The target is a DUF302 domain-containing protein from Chromatiaceae: MSVSTPPSGGVLPLARGAVSIRDRRCETAHQEGFRRMITLKRGLAGLLLAGGLLSQAAFGSGYAVYTSDSEFADVLDGLKMAIQERGMYINNVMNMGEMLERTGKDLGTDTPLYAQAESIEFCSAVLSREMSTENPVHVVNCPFIIAVYTLPEETGTTYVAHREIPADQVESSPAMAKVADMLKGISEAAVSW

The starting design is a 63-residue minibinder: DIKLMEPMLELYTAVMAHFIRKIEELEAAGKGNDPATRKYKRRLRLVERKYNAVYAKYQAALQ

Predicted complex (target, then binder):
């Protein structure tokens, strides 16, 4: 058992925390569908600045997106802290930006998609059990995923994003309503610290 | 209990080390009084308090 000395200003020895990333299965991902989805979303932002916003912002977008002026590493740290302080485990961290950049040459493109992009996979034993008790199909919602990314042509903004829980599920499933609240709370904590 | 605390302590240690490096870089660049440096110092103190609180509970659980 490694006992960390109490910190009191000064150089802290880094614990052995080597992160091992296994990304072999991602190399078979469906990259074509991903690129098409990204390009379709950019057209909406310009039209909504002038109008009323009383309609729910995410009319069927399927995603919740949060922004921060903090740099990528700070937002990522805040995200990990928010997850673990809620008593949940981080199962995997996937460096999507590195994977997409590395595989881009094999696909005939070297246009950068992200400056940095990482996905955090995490679980809650309690919520997973509640979801599956309600309906076995809810297992498709495990693990939970929140991504952090920055764009190559834009500096100074870091994005946090997750899939939305559909409104009909939030209304009909107490467990899925808790998941929606948890994803929102974690994401807001990550962008506001 | 102990299983939840060890990953938290490891994360807080890594976060504090990152903030210490950022502060040292900014001070070396003559930016010790910049708002960004003050923000990192406040965040470092906050994470130190979180670390100390969890560490005290962790030590008690080992007794």
């Amino acid at each position: 058992m490694s006992v960390s000395t109490p910190p009191s200003g000064g150089v802290l020895p880094l614990a052995r925390g080597a992160v091992s990333i296994r990304d072999r299965r991602c190399e078979t991902a469906h990259q074509e569908g991903f690129r098409r989805m990204i390009t379709l979303k950019r057209g909406l932002a310009g039209l909504l600045l002038a109008g009323g916003l009383l309609s729910q912002a995410a009319f069927g977008s399927g995603y919740a997106v949060y922004t921060s002026d903090s740099e990528f590493a700070d937002v990522l740290d805040g995200l990990k802290m928010a997850i673990q302080e809620r008593g949940m485990y981080i199962n995997n961290v996937m460096n999507m930006g590195e994977m997409l950049e590395r595989t881009g040459k094999d696909l005939g493109t070297d246009t950068p998609l992200y400056a940095q992009a990482e996905s955090i996979e995490f679980c809650s034993a309690v919520l997973s059990r509640e979801m599956s008790t309600e309906n076995p199909v809810h297992v498709v919602n495990c693990p939970f995923i929140i991504a952090v990314y920055t764009l190559p042509e834009e500096t100074g903004t870091t994005y946090v994003a997750h899939r939305e829980i559909p409104a009909d599920q939030v209304e009909s499933s107490p467990a899925m309503a808790k998941v929606a609240d948890m994803l929102k709370g974690i994401s807001e904590a990550a962008v506001s610290w | 209990d102990i299983k939840l605390m060890e990953p938290m302590l490891e994360l807080y240690t890594a976060v504090m080390a990152h903030f210490i490096r950022k502060i040292e870089e900014l001070e070396a660049a003559g930016k010790g009084n910049d708002p960004a440096t003050r923000k990192y110092k406040r965040r470092l103190r906050l994470v130190e308090r979180k670390y100390n609180a969890v560490y005290a509970k962790y030590q008690a659980a080992l007794q």

The site combines an acidic stretch of the target (Glu71, Asp74, Asp77), nonpolar surface at Met81 and Trp193, and another acid at Glu85. The binder's first helix lies along it, from Leu4 against target Tyr89 to Lys22 paired with target Glu71. Its second helix contributes Tyr40, Arg43, Val47 and Lys50.

Every structure and binding effect described here is predicted by computation, not measured. Each design is built on and compared with the reference, the best design so far.

## Design 1: Glu6Val/Arg43Lys

Binder Glu6 has no steady target contact. Binder Arg43 forms a salt bridge with target Asp74, hydrogen-bonds to Ser70 and the Trp193 backbone, and rests against Trp193. The calculation favors the pair, which becomes the reference.

Lys43 keeps only the Trp193 interactions, while a shifted pose brings binder Leu11 against target Gln84 and binder His18 against target Ala73. The new seating may help, but neither change can be credited alone.

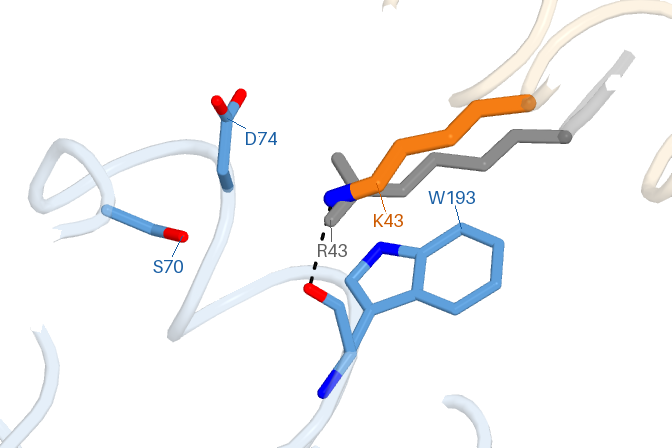
Arg43Lys, with the old side chain gray, the new one orange, and target Ser70, Asp74 and Trp193 blue. In every panel, a dashed line is a polar contact in that particular model; the discussion ignores those that don't recur across predictions.

## Design 2: Ile23Val/Lys50Arg

Binder Ile23 lacks a target partner, whereas Lys50 lies against target Met81 and pairs with Glu85. This design is disfavored. Arg50 keeps the same partners in a shifted pose, so the contacts do not explain the loss.

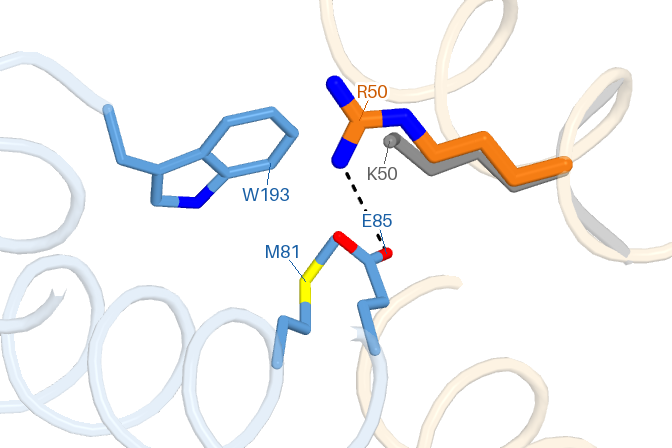
Lys50Arg near target Met81, Glu85 and Trp193, with the old binder overlaid on the new pose.

## Design 3: Leu9Phe

Leu9, in the binder's first helix, makes no lasting contact with the target. Phenylalanine here is disfavored by the calculation. The pose shifts and the larger ring finds no partner, leaving the cause unclear.

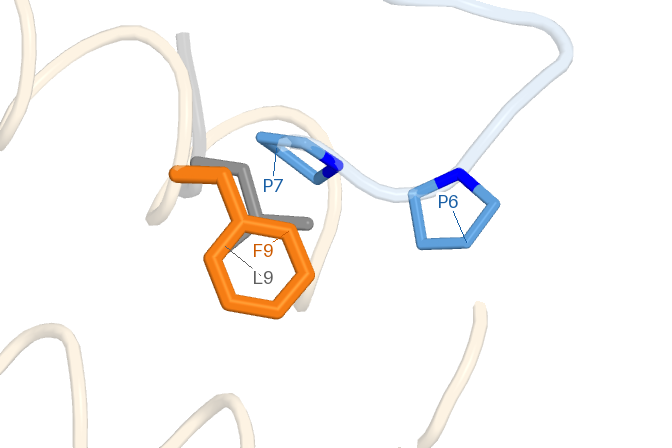
Leu9Phe with target Pro6 and Pro7.

## Design 4: Glu10Asn/Tyr58Phe

Neither binder Glu10 nor Tyr58 engages the target. The calculation is essentially indifferent, and the reference stays. The replacements also lack partners, and binder Leu11 loses its contact with target Gln84 at no evident cost.

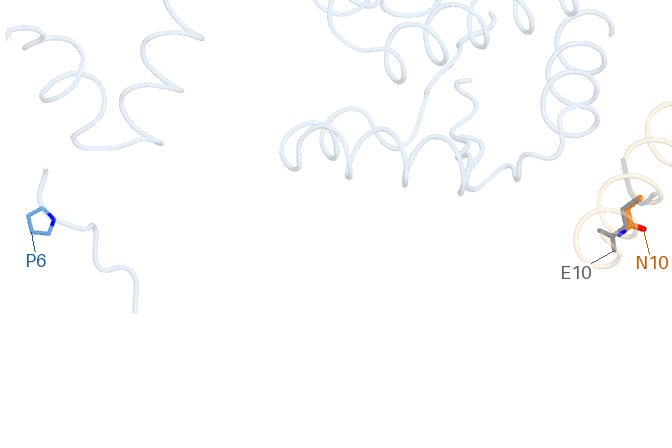
Glu10Asn with target Pro6.

## Design 5: Lys50Arg

Binder Lys50, which touches target Met81 and forms a salt bridge with Glu85, now changes alone. The calculation disfavors it. Arg50 retains those interactions and also presses against Glu85, but the binder takes a different pose. Positive charge alone seems insufficient, and the broad guanidinium group may fit less well than lysine's compact tip.

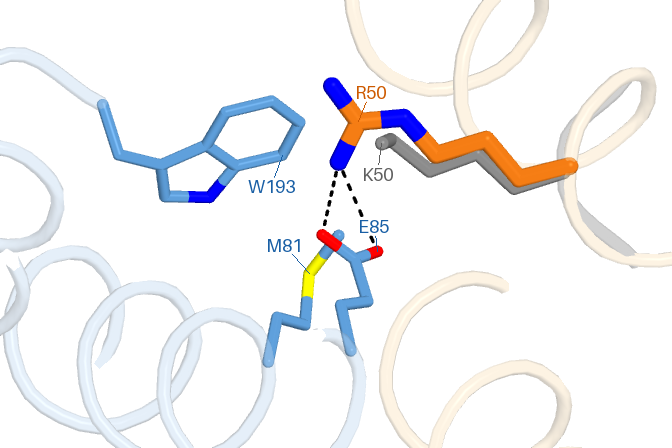
Lys50Arg beside target Met81, Glu85 and Trp193, with the old binder superposed on the new pose.

## Design 6: Tyr12Asn/Arg45Asn

Binder Tyr12 covers target Met81 and Glu85 and hydrogen-bonds to the latter, while binder Arg45 has no steady partner. The combination is disfavored.

Asn12 only grazes Met81. Binder His18 also loses target Ala73 and Asp77, and binder Lys43 no longer packs against target Trp193. Asparagine is probably too short to replace the ring, although its effect is not isolated.

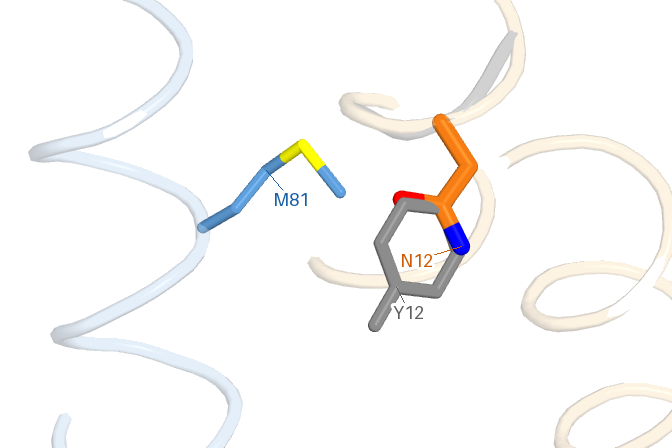
Tyr12Asn and target Met81, with the old binder overlaid on the new pose.

## Design 7: Glu10Pro/Tyr40Trp

Binder Glu10 is free of steady target contacts, while Tyr40 touches and hydrogen-bonds to target Asp74. The calculation strongly disfavors this design and yields no reliable pose. Proline may disrupt the first helix, and tryptophan adds bulk while removing the hydroxyl. Either or both could be responsible.

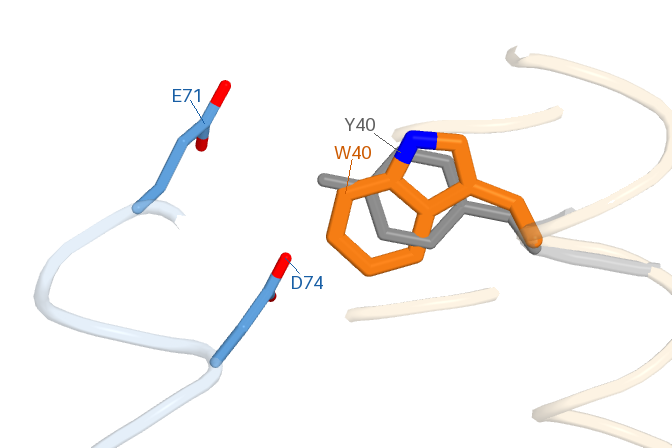
Tyr40Trp near target Glu71 and Asp74, with the variant placed on the earlier design's pose.

## Design 8: Arg42Lys

Arg42, in the binder's second helix, has no regular target partner. The change is neither favored nor disfavored and is not kept. Lys42 preserves the charge and likewise stays unengaged, which probably explains the tolerance.

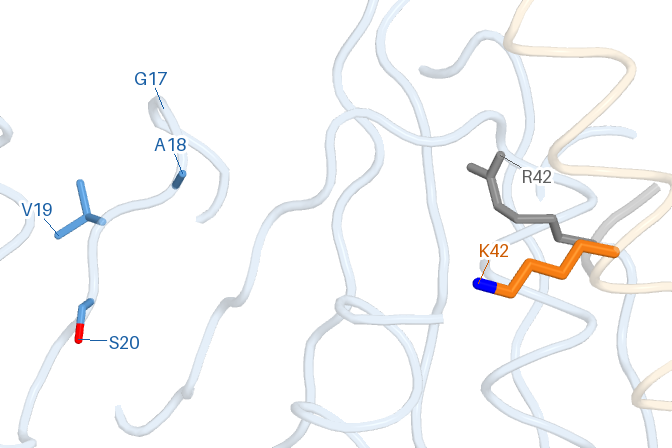
Arg42Lys with target Gly17, Ala18, Val19 and Ser20.

## Design 9: Leu11Met/Met16Ala

Binder Leu11 sits against target Lys80, Met81 and Gln84; binder Met16 has no steady contact in the reference. Together the changes are disfavored. Met11 reaches the same residues and Ala16 reaches none, yet the pose is different. The contacts do not reveal which change matters.

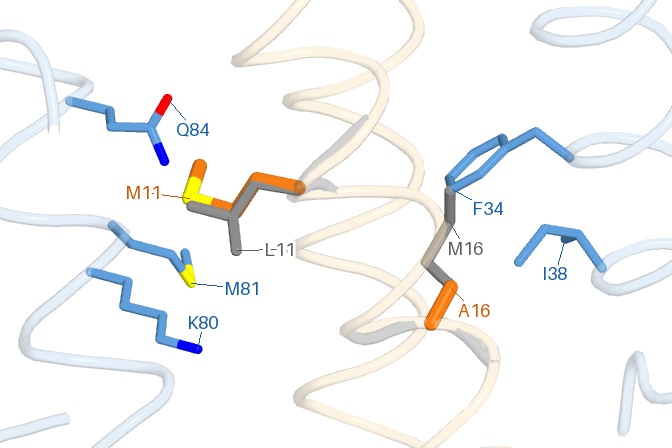
Leu11Met/Met16Ala with target Phe34, Ile38, Lys80, Met81 and Gln84, the old binder overlaid on the new pose.

## Design 10: His18Arg

His18, in the binder's first helix, touches target Ala73 and hydrogen-bonds to Asp77. Arginine is favored by the calculation and enters the reference.

Arg18 lies against target Ala73 and Asp74 and forms salt bridges with Asp74 and Asp77. Its reach and positive charge likely suit this acidic patch, outweighing the contacts lost between binder Leu11 and target Gln84 and between binder Val15 and target Met81.

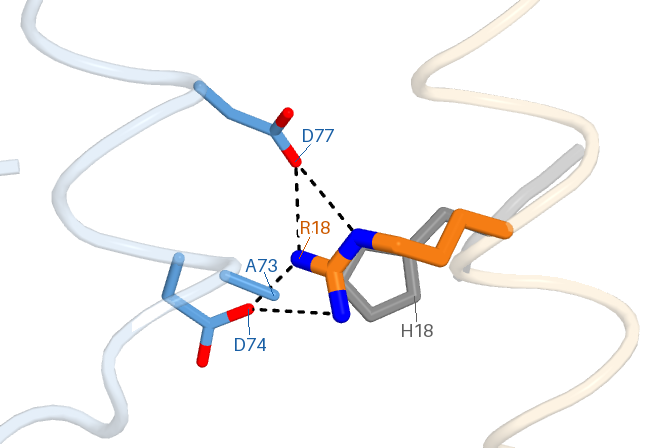
His18Arg with target Ala73, Asp74 and Asp77.

## Design 11: Lys50Ala

Binder Lys50 still rests on target Met81 and pairs with Glu85. Alanine is strongly disfavored. Ala50 holds neither partner, and the binder adopts another pose. Taken with the arginine result, this suggests that the position needs both lysine's charge and its slender shape.

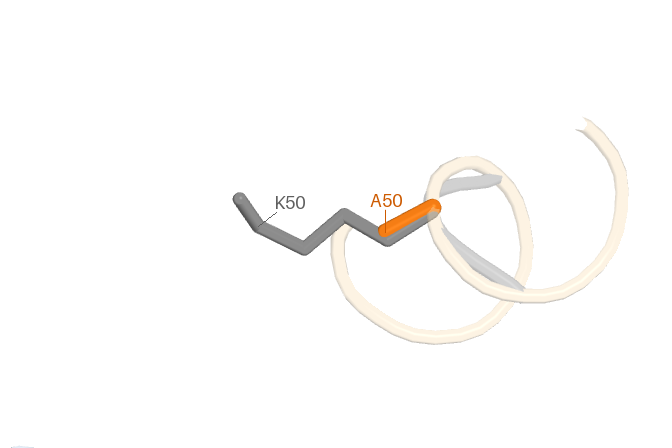
Lys50Ala, with the old binder overlaid on the new pose and no target residue close enough to draw.

## Design 12: Pro35Lys

Binder Pro35, early in the second helix, makes no steady target contact. The calculation shows no clear preference, so the reference stands. Lys35 finds no partner either, suggesting that added positive charge needs a suitable location to help.

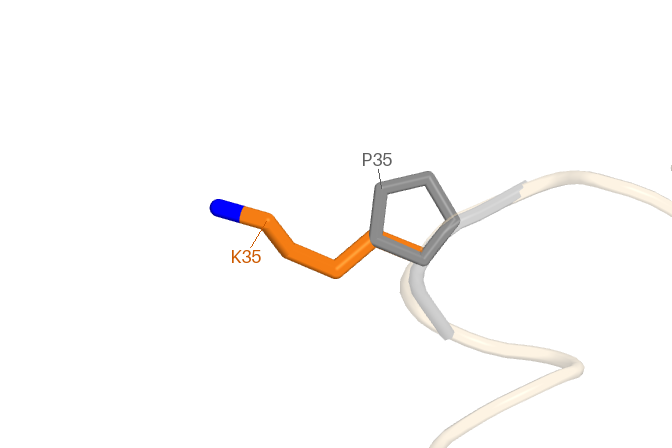
Pro35Lys, with the old binder superposed on the new pose and no target residue within drawing range.

## Design 13: Val15Thr

Val15, in the binder's first helix, lies against target Asp77. The calculation favors threonine, and this design becomes the reference.

Thr15 hydrogen-bonds to Asp77 while touching both it and target Met81. A hydroxyl on a valine-sized side chain plausibly suits this boundary between acidic and nonpolar surface. As the pose shifts, binder Arg18 gains a hydrogen bond to the target Ala73 backbone, binder Lys43 pairs with target Asp74, and binder Val47 meets Met81. Binder Tyr12 loses its packing against target Glu85, and binder Tyr40 loses a hydrogen bond to target Glu71.

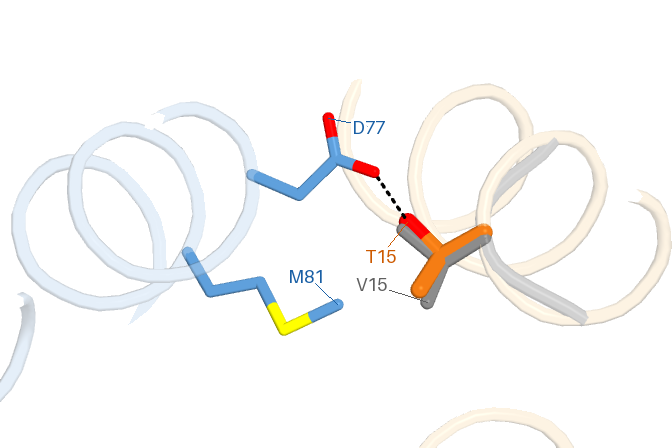
Val15Thr beside target Asp77 and Met81, with the old binder overlaid on the new pose.

## Design 14: Tyr55Phe

Binder Tyr55, late in the second helix, does not engage the target. The outcome is about neutral, and tyrosine stays. Phe55 also lacks contacts, so the hydroxyl appears unimportant to the interface.

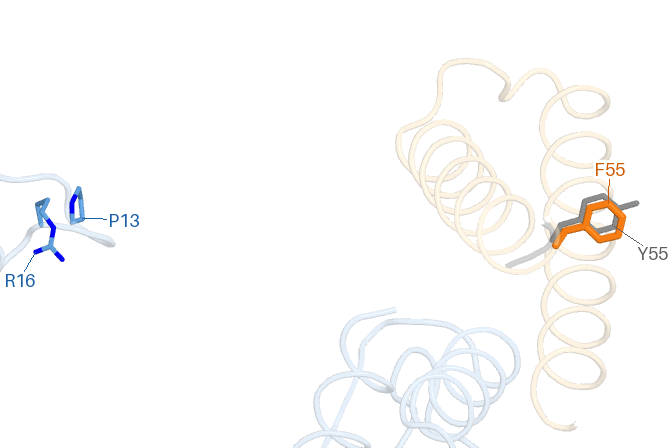
Tyr55Phe with target Pro13 and Arg16.

## Design 15: Arg18Glu/Lys41Val

Binder Arg18 contacts target Ala73 and bridges Asp74 and Asp77, whereas binder Lys41 has no steady partner. This pair is strongly disfavored by the calculation.

In a different pose, Glu18 loses hold of the target and Val41 meets target Arg25 and Cys26. Repulsion between glutamate and the aspartates is a likely cause, though the valine may contribute.

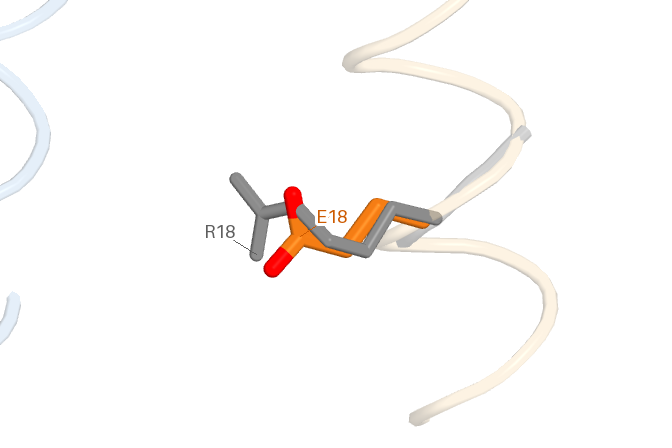
Arg18Glu, with the old binder overlaid on the new pose and no target residue near enough to show.

## Design 16: Arg45Lys

Binder Arg45 makes no persistent target contact. The calculation rates lysine about equally, and the change is not carried forward. Lys45 remains unpartnered, consistent with a conservative swap outside the interface.

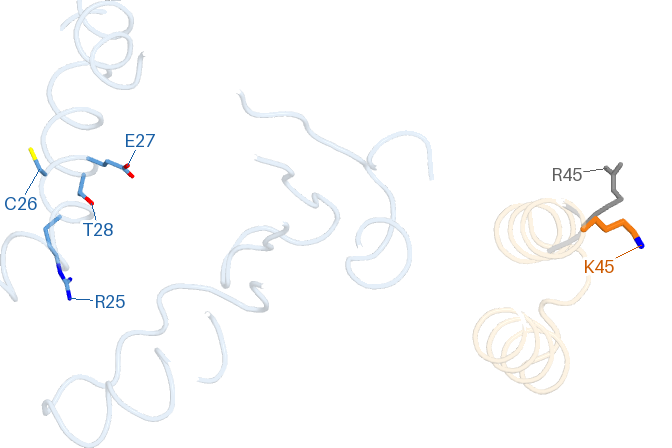
Arg45Lys with target Arg25, Cys26, Glu27 and Thr28.

## What the target wants

The best overall is design 13, which carries Glu6Val/Val15Thr/His18Arg/Arg43Lys. It is strongly favored over the start, and its interface is predicted with confidence.

Its sequence: DIKLMVPMLELYTATMARFIRKIEELEAAGKGNDPATRKYKRKLRLVERKYNAVYAKYQAALQ

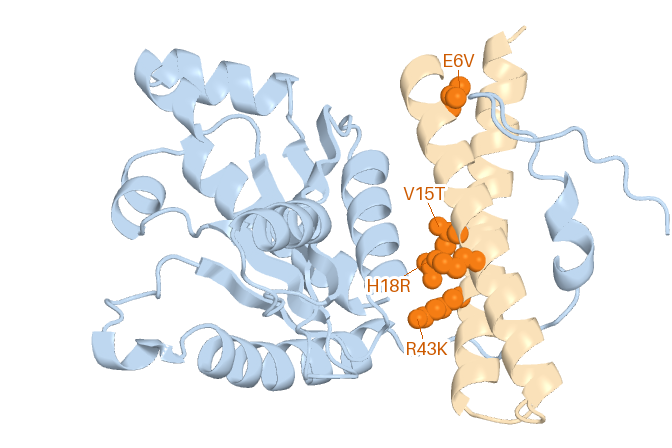
The final complex, with the target pale blue, the binder pale orange, and side chains that differ from the start as orange spheres.

The predictions favor positive charges and hydrogen-bond donors placed directly against the target's acids. The clearest cases are binder Arg18 across target Asp74 and Asp77, binder Thr15 between target Asp77 and Met81, and binder Lys50 at target Glu85, where neither arginine nor alanine does as well.

Evidence from paired changes is less certain. It supports keeping binder Leu11 and Tyr12 over target Met81, binder Tyr40 at target Asp74, and binder Lys43 by target Asp74 and Trp193. The binder's nonpolar Leu4, Met8, Phe19, Leu46 and Val47 and its charged Asp1 and Lys22 complete the modelled interface, but alternatives there are untested.

The predictions disfavor designs that shorten binder positions 12 or 50, put an acid at 18, or combine a helix proline with tryptophan at 40. Changes outside the interface are often neutral, but Leu9Phe shows that a position without target contacts can still matter.